# Reading a nanobody interface on a maturation protease, one mutation at a time

The target is the nickel-type superoxide dismutase maturation protease from Cyanophyceae.

Target sequence, possibly one domain of the protein: MVLWLLRQRRRFRVVGASMLPLLEPGVEVLIDPSAYRQQRPQPGDLVVADHPRQPGLLLIKWVVYVDADGCFLQGLNAMESTDSRKFGLVPWAGLVGQVVCRLP

Starting nanobody, numbered sequentially along the chain: QVQLQESGGGLVQAGGSLRLSCVASGRVDSDYPFVWFRQAPGKERKFVAAIIFGSTGYAESVKGRFTISRDNAKNTVHLQMNSLKPEDTAVYYCHSKNVLTGESYWGKGTQVTVSS

Every structure here, and every verdict on binding, is computed rather than measured.

## p.Leu100Phe

Is the p.Leu100Phe variant affinity-enhancing, affinity-reducing or neutral toward the target? Affinity-enhancing, by a large predicted margin over the starting design. Residue 100 sits in CDR3, the third of the nanobody's variable loops. The original leucine makes only slight contact with the target's Val100 and Cys101. Phenylalanine packs against the target's Leu22, Leu46, Val99, Cys101 and Arg102. The likely reason is size: a larger, aromatic side chain covers more of this mostly greasy surface. The mutation is kept, and this variant becomes the baseline.

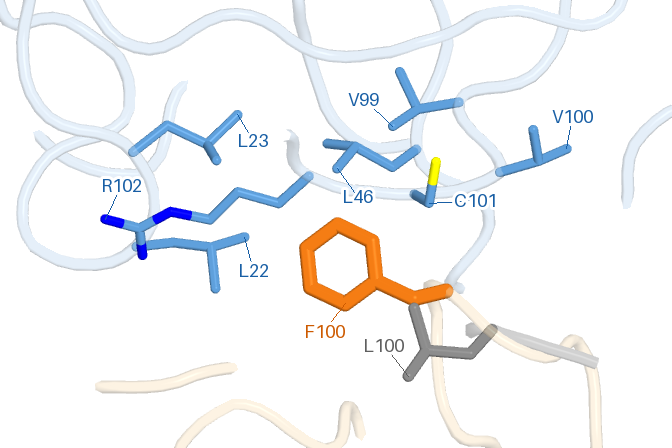
Binder p.Leu100Phe, with the old side chain in gray, the new one in orange and target residues including Leu22, Leu46, Val99, Cys101 and Arg102 in blue. In every panel, a dashed line is a polar contact in that particular model; the text follows the consensus of the predictions, so the two can differ.

## p.Gly57Ala

What does p.Gly57Ala do to complex formation with the target? Complex formation is predicted to be strongly disfavoured. Gly57 lies in CDR2, where it lightly touches the target's Val64 and Gln74. With alanine there, the model no longer settles on a dependable placement for the nanobody, so there are no new contacts to read. Alanine adds just one methyl group, which suggests that even a little extra bulk is unwelcome here. The baseline stays as it was, with Gly57.

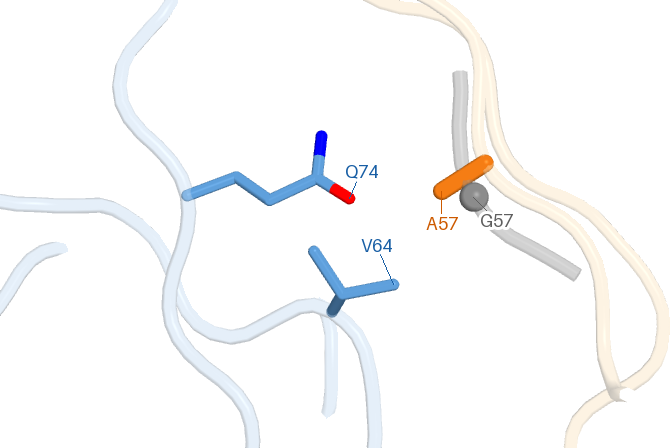
Binder p.Gly57Ala near the target's Val64 and Gln74.

## p.His95Leu

Suppose p.His95Leu were present. Would this nanobody become a poorer binder of the target? No, it is predicted to be about as good as before. His95 is at the start of CDR3 and has no lasting contact with the target. Leucine manages only a light touch on the target's Pro43. Trading a polar ring for a greasy chain probably matters little where the side chain meets so little of the target. With no gain to bank, the baseline keeps His95.

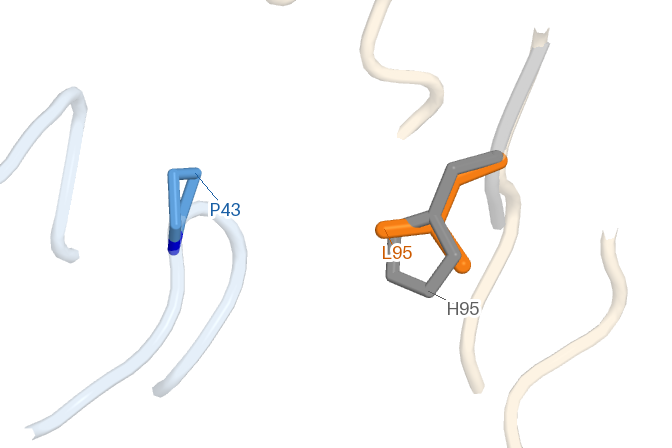
Binder p.His95Leu beside the target's Pro43.

## p.Gly57Leu/Lys97Glu/Val99Ala/Phe100Ile

If p.Gly57Leu/Lys97Glu/Val99Ala/Phe100Ile were made, would binding to the target suffer? Yes, the prediction is that it would suffer badly. In the baseline, CDR2's Gly57 brushes the target's Val64 and Gln74. In CDR3, Lys97 forms a salt bridge with the target's Asp45, Val99 packs against Leu46, and Phe100 covers the patch around Leu22, Leu46 and Val99. The variant has no reliable predicted pose.

Glutamate would put a negative charge where lysine had met the negative Asp45, a plausible source of trouble. Still, four mutations arrive together, so the loss can't be pinned on any one. None is carried forward.

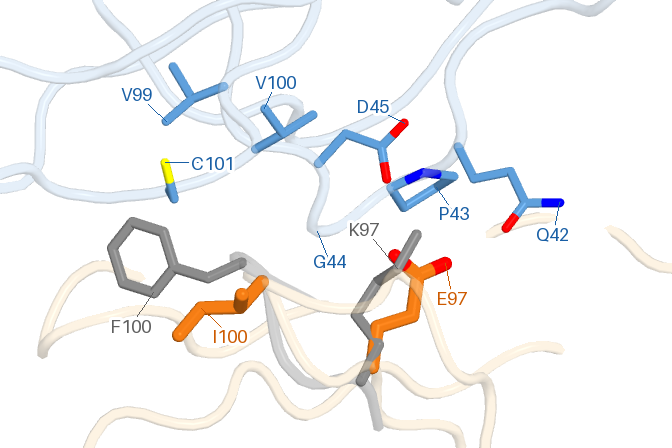
Binder p.Lys97Glu and p.Phe100Ile, laid onto the earlier design's pose near the target's Pro43, Asp45, Val99 and Cys101.

## p.Ile52Thr

Worried that p.Ile52Thr might wreck binding? That worry is justified: binding is predicted to worsen greatly. Ile52 is a CDR2 residue whose greasy side chain packs against the target's Trp62 and Leu76. Once threonine replaces it, the modelled complex loses its well-defined arrangement. Threonine is smaller and more polar, so it probably offers these two hydrophobic neighbours less. The baseline retains Ile52.

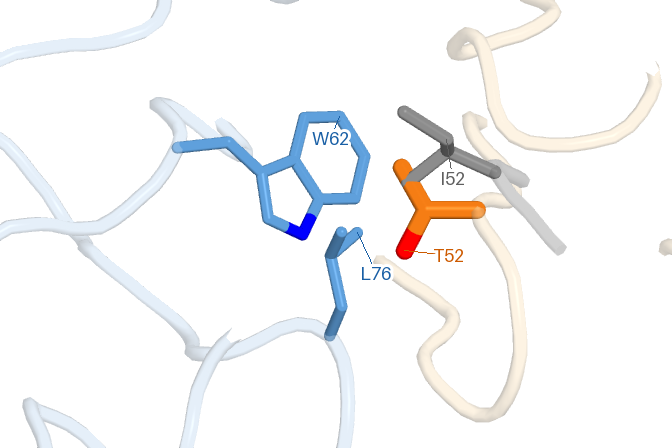
Binder p.Ile52Thr facing the target's Trp62 and Leu76.

## p.Val35Ala/Ile51Leu/Phe53Asn/Gly57Pro

Does p.Val35Ala/Ile51Leu/Phe53Asn/Gly57Pro do anything to binding at all? Yes, it is predicted to weaken it severely. Val35, in CDR1, packs against the target's Pro43. The other three are in CDR2: Ile51 lightly touches Trp62, Phe53 packs on Pro21, Leu22 and Leu76, and Gly57 grazes Val64 and Gln74.

No trustworthy pose emerges for the variant. Asparagine is polar and would suit Phe53's greasy surroundings poorly, which may contribute, but the set doesn't separate its effect from the others. All four mutations are dropped.

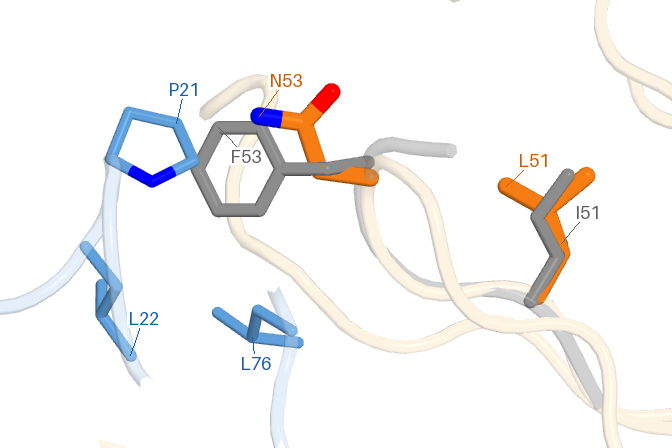
Binder p.Phe53Asn and p.Ile51Leu, laid onto the earlier design's pose near the target's Pro21, Leu22 and Leu76.

## p.Pro33Val

Affinity-enhancing, affinity-reducing or neutral: where does the p.Pro33Val variant fall? Affinity-enhancing, with another large predicted gain over the baseline. Residue 33 is in CDR1, and both proline and valine pack against the target's Gly44. The differences appear elsewhere. The side chain of binder Lys97 gains a hydrogen bond to the backbone of the target's Pro43, and binder Phe100 now also packs on Leu23. Binder Asp31 loses most of its contact with Leu22.

The benefit may therefore come through these neighbours rather than from Val33's own contact. The baseline now carries Val33 alongside Phe100.

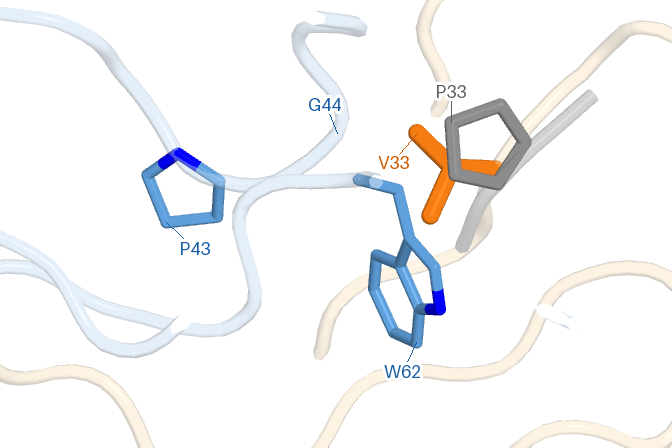
Binder p.Pro33Val near the target's Pro43, Gly44 and Trp62.

## p.Val35Pro/Ala50Val/Ile51Pro/Ile52Val

What is the predicted outcome of p.Val35Pro/Ala50Val/Ile51Pro/Ile52Val on complex formation? It is strongly disfavoured. In the baseline, CDR1's Val35 packs on the target's Pro43. In CDR2, Ala50 packs on Trp62, Ile51 touches it lightly, and Ile52 packs on both Trp62 and Leu76.

The variant leaves the model without a convincing pose. Two new prolines, which restrict the backbone, could disturb the loops that present these side chains. That is only a possibility, since the four mutations aren't tested separately here. The baseline is unchanged.

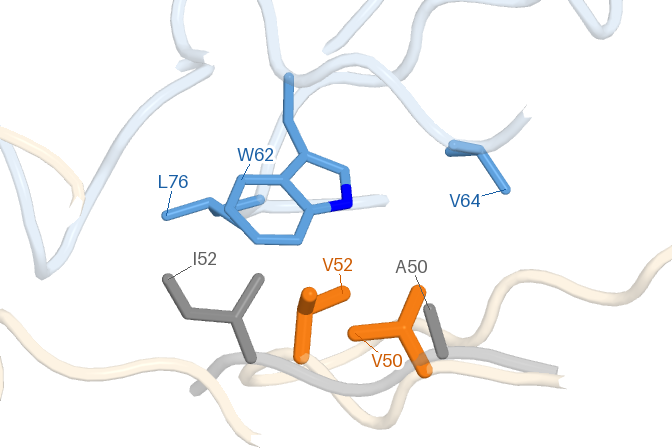
Binder p.Ile52Val and p.Ala50Val near the target's Trp62, Val64 and Leu76.

## p.Asp31Glu

With p.Asp31Glu present, would this nanobody be a poorer binder of the target? No, it is predicted to do about as well as before. Asp31 sits in CDR1, lightly touching the target's Leu22, and glutamate does the same. The negative charge is kept and the side chain is only slightly longer, which fits the lack of change. Asp31 stays in the baseline.

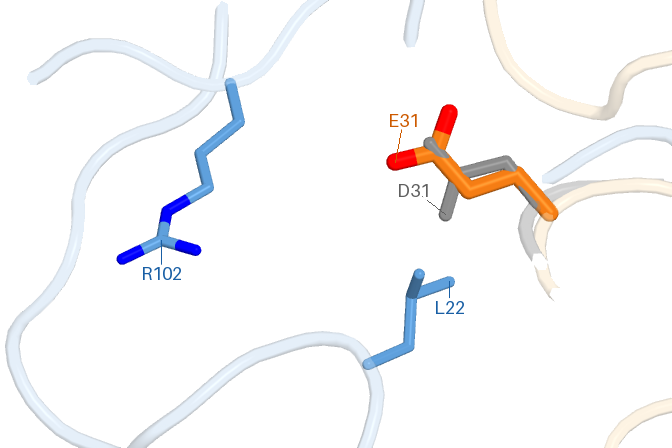
Binder p.Asp31Glu near the target's Leu22 and Arg102.

## p.Phe53Tyr

Would binding suffer if p.Phe53Tyr were made? No, it is predicted to hold steady. Phe53, in CDR2, packs against the target's Pro21, Leu22 and Leu76, and tyrosine packs against the same three residues. The aromatic ring is what the two side chains share, and it seems to be enough here; the added hydroxyl brings no new contact. The baseline keeps Phe53.

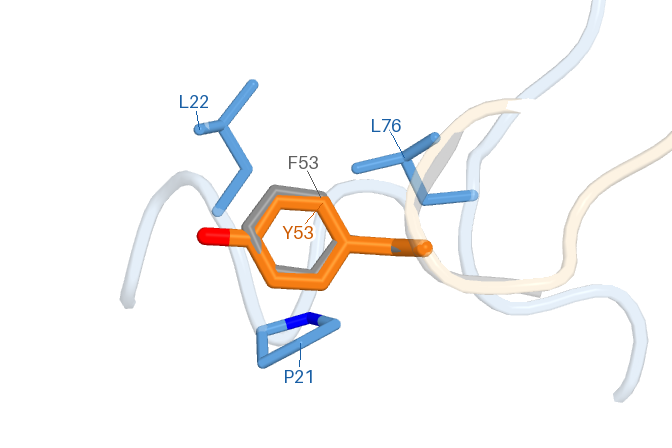
Binder p.Phe53Tyr beside the target's Pro21, Leu22 and Leu76.

## p.Gly57Ser

Could p.Gly57Ser wreck binding? It could: binding is predicted to worsen greatly, even though the new residue makes more contact. In CDR2, glycine only brushes the target's Trp62, Val64 and Gln74. Serine packs on Val64 and forms a hydrogen bond with Gln74.

The losses are nearby. Binder Ser55 gives up its hydrogen bond and packing with Trp62, and binder Phe47 no longer packs on Pro43. A side chain at position 57, even a small one, may push its neighbours out of place. Gly57 remains in the baseline.

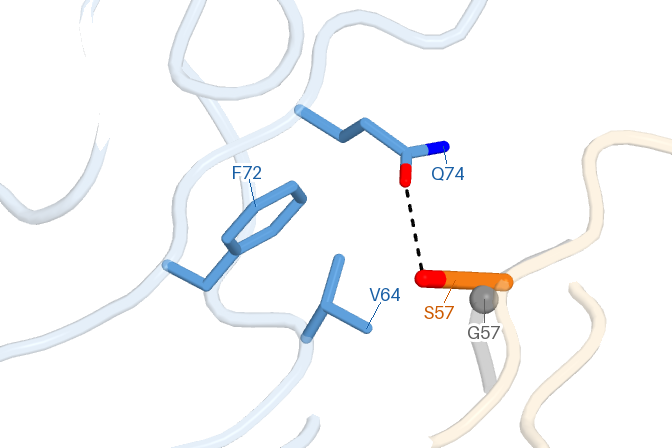
Binder p.Gly57Ser near the target's Val64, Phe72 and Gln74.

## p.Ile51Tyr/Phe53Tyr/Gly57Ala/Lys97Arg

Does p.Ile51Tyr/Phe53Tyr/Gly57Ala/Lys97Arg have any effect on binding? Yes, it is predicted to weaken it substantially. In CDR2, Tyr51 loses Ile51's light touch on the target's Trp62, Tyr53 preserves Phe53's contacts, and Ala57 packs on Trp62 and Val64. In CDR3, Arg97 keeps the salt bridge with Asp45 and gains a hydrogen bond to Gln42, but gives up Lys97's hydrogen bond to the Pro43 backbone and its packing on Gly44. Binder Ser55 also loses its contacts with Trp62 and its hydrogen bond to the Gly75 backbone.

Ala57 was harmful alone on an earlier baseline, so it may be involved here, but the shares can't be divided. The baseline stands.

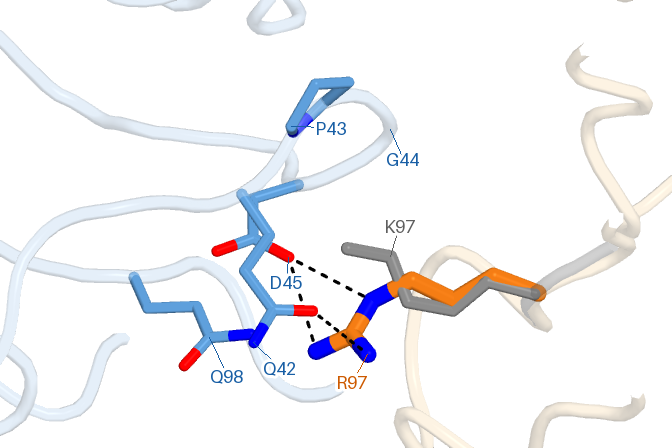
Binder p.Lys97Arg near the target's Gln42, Pro43, Gly44 and Asp45.

## p.Ala50Val

How should the p.Ala50Val variant be classified: affinity-enhancing, affinity-reducing or neutral? Affinity-reducing, and strongly so by prediction. Ala50, in CDR2, packs on the target's Trp62. Valine does too, and adds Val64. Meanwhile, binder Ser55 loses its hydrogen bond to the Gly75 backbone, and binder Lys97 stops packing on Gly44. Valine's extra bulk probably costs more among the neighbours than its added contact returns. Ala50 stays.

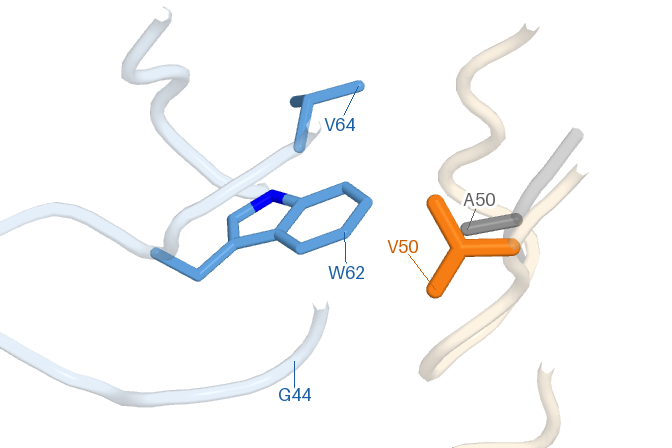
Binder p.Ala50Val near the target's Gly44, Trp62 and Val64.

## p.Ser55Gln

What happens to complex formation with p.Ser55Gln? It is predicted to be strongly disfavoured. Ser55 is a busy CDR2 residue: it hydrogen-bonds to the target's Trp62 and to the backbone of Gly75, and packs on Trp62 and Leu76. Glutamine still packs on Leu76, but its hydrogen bond goes to the Leu76 backbone instead, and the Trp62 contacts disappear. Both side chains are polar, so the greater length of glutamine is the likelier problem. The baseline keeps Ser55.

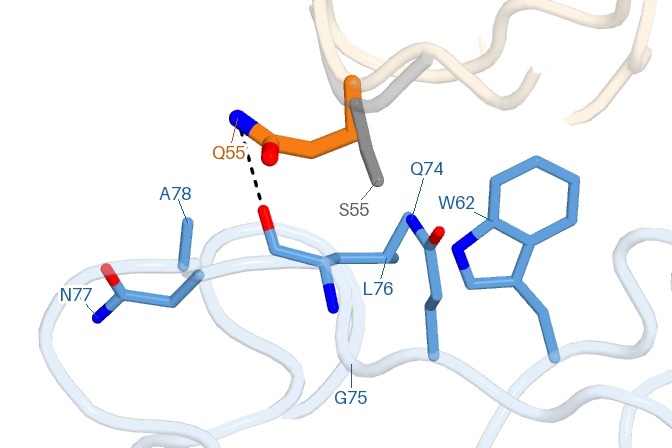
Binder p.Ser55Gln near the target's Trp62, Gly75 and Leu76.

## p.Tyr58Phe

Suppose Tyr58 became phenylalanine, p.Tyr58Phe. Would the nanobody bind the target less well? No, the prediction is no real change. Tyr58, towards the end of CDR2, has only slight contact with the target's Val64 and Tyr65, and so does phenylalanine. The mutation removes a hydroxyl but keeps the ring, and the hydroxyl seems to contribute little here. Tyr58 is retained.

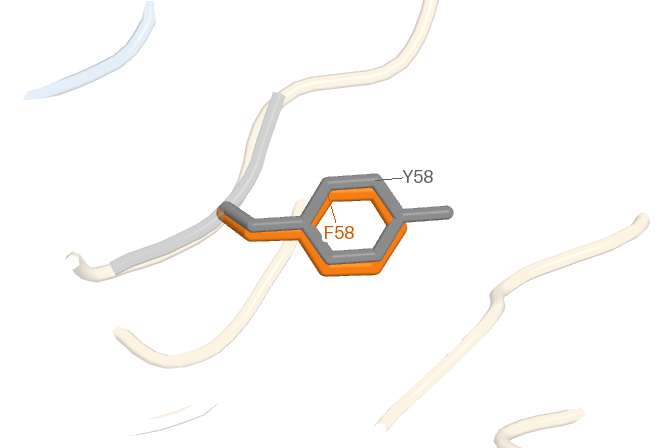
Binder p.Tyr58Phe, with no target residue close enough to be drawn.

## p.Phe100Trp

If p.Phe100Trp were made, would binding suffer? No, it is predicted to hold steady. In CDR3, Phe100 packs across the target's Leu22, Leu23, Leu46, Val99, Val100, Cys101 and Arg102. Tryptophan packs on a narrower set: Leu22, Leu46 and Cys101. The contacts alone don't explain why so little changes, though both side chains are large and aromatic. The baseline keeps Phe100.

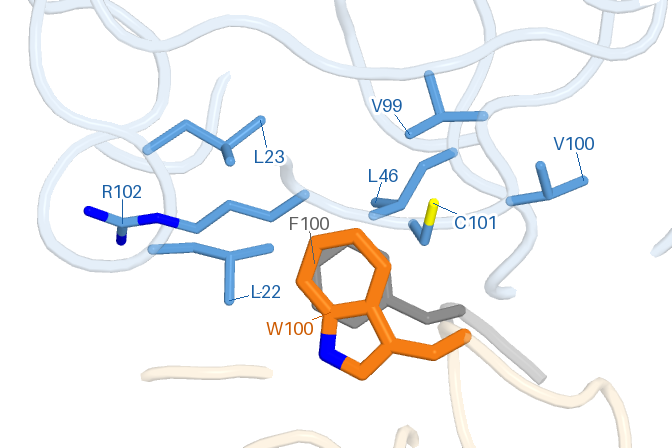
Binder p.Phe100Trp near the target's Leu22, Leu46, Val99, Cys101 and Arg102.

## p.Asp31Glu/Ile52Leu/Phe53Tyr/Asn98His

Is p.Asp31Glu/Ile52Leu/Phe53Tyr/Asn98His a threat to binding? No, it is predicted to enhance it, by a clear but not large margin. In CDR1, Glu31 now packs on the target's Leu22 and forms a salt bridge with Arg102, where Asp31 had only a light touch on Leu22. In CDR2, Leu52 keeps Ile52's packing on Trp62 and Leu76, and Tyr53 keeps Phe53's contacts. His98, in CDR3, has no lasting target contact, like Asn98 before it. Binder Lys97 stops packing on Gly44, and Phe100 on Leu23.

The new pairing of opposite charges may help, but Glu31 alone was neutral earlier and showed no such bridge. The gain belongs to the set, and all four mutations enter the baseline.

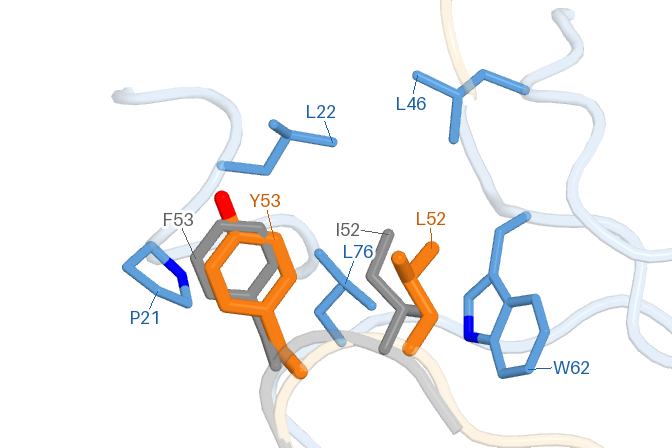
Binder p.Phe53Tyr and p.Ile52Leu near the target's Pro21, Leu22, Trp62 and Leu76.

## p.Leu52Asp

Does p.Leu52Asp do anything to binding? Yes, it is predicted to weaken it drastically. Leu52, now the baseline residue in CDR2, packs on the target's Trp62 and Leu76. With aspartate, the model can't place the nanobody with any confidence. A negative charge is probably a poor substitute for a greasy side chain between these two hydrophobic residues. Leu52 stays.

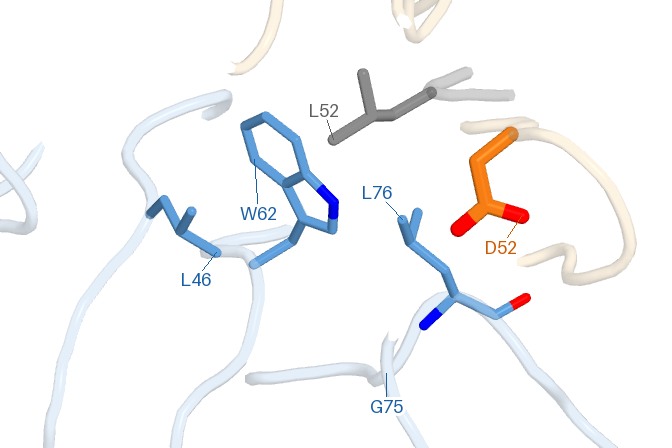
Binder p.Leu52Asp near the target's Trp62, Gly75 and Leu76.

## The design that comes out ahead

The best design overall is the variant that brought in Glu31, Leu52, Tyr53 and His98, on top of Val33 and Phe100. It is predicted to be far better than the starting nanobody.

Final nanobody: QVQLQESGGGLVQAGGSLRLSCVASGRVDSEYVFVWFRQAPGKERKFVAAILYGSTGYAESVKGRFTISRDNAKNTVHLQMNSLKPEDTAVYYCHSKHVFTGESYWGKGTQVTVSS

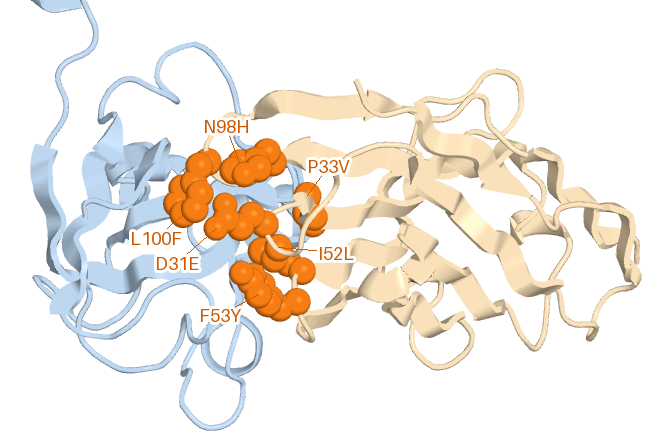
The whole final complex, with the target in pale blue, the binder in pale orange and the side chains that differ from the start as orange spheres.

## What this target wants from a binder

The predictions favor a large aromatic side chain at binder position 100, over the target's Leu22, Leu46 and Cys101. Phenylalanine far outdoes leucine, and tryptophan matches it. Position 53 also suits an aromatic, either phenylalanine or tyrosine, against Pro21, Leu22 and Leu76.

Position 52 calls for a greasy side chain against Trp62 and Leu76. Isoleucine and leucine both appear in good designs, while threonine and aspartate are each predicted to be very harmful. At position 33, valine is favored over proline.

Around these, the predictions favor small residues: glycine at 57, alanine at 50 and serine at 55. Every replacement tried at 57 sits in a much poorer variant, and alanine and serine do so on their own. Valine at 50 and glutamine at 55 are also costly alone. A new contact is no guarantee of better binding if it disturbs neighbouring ones.

Charge matters at the edges. Lys97 pairs with the target's Asp45 and is worth keeping, although its replacements were tried only alongside other mutations. Glu31 can pair with Arg102, but its benefit is seen only in company. Val35, against Pro43, is likewise best left alone, on similarly indirect evidence.

What to avoid, then, is polarity or charge at 52, and added bulk at 50, 55 or 57.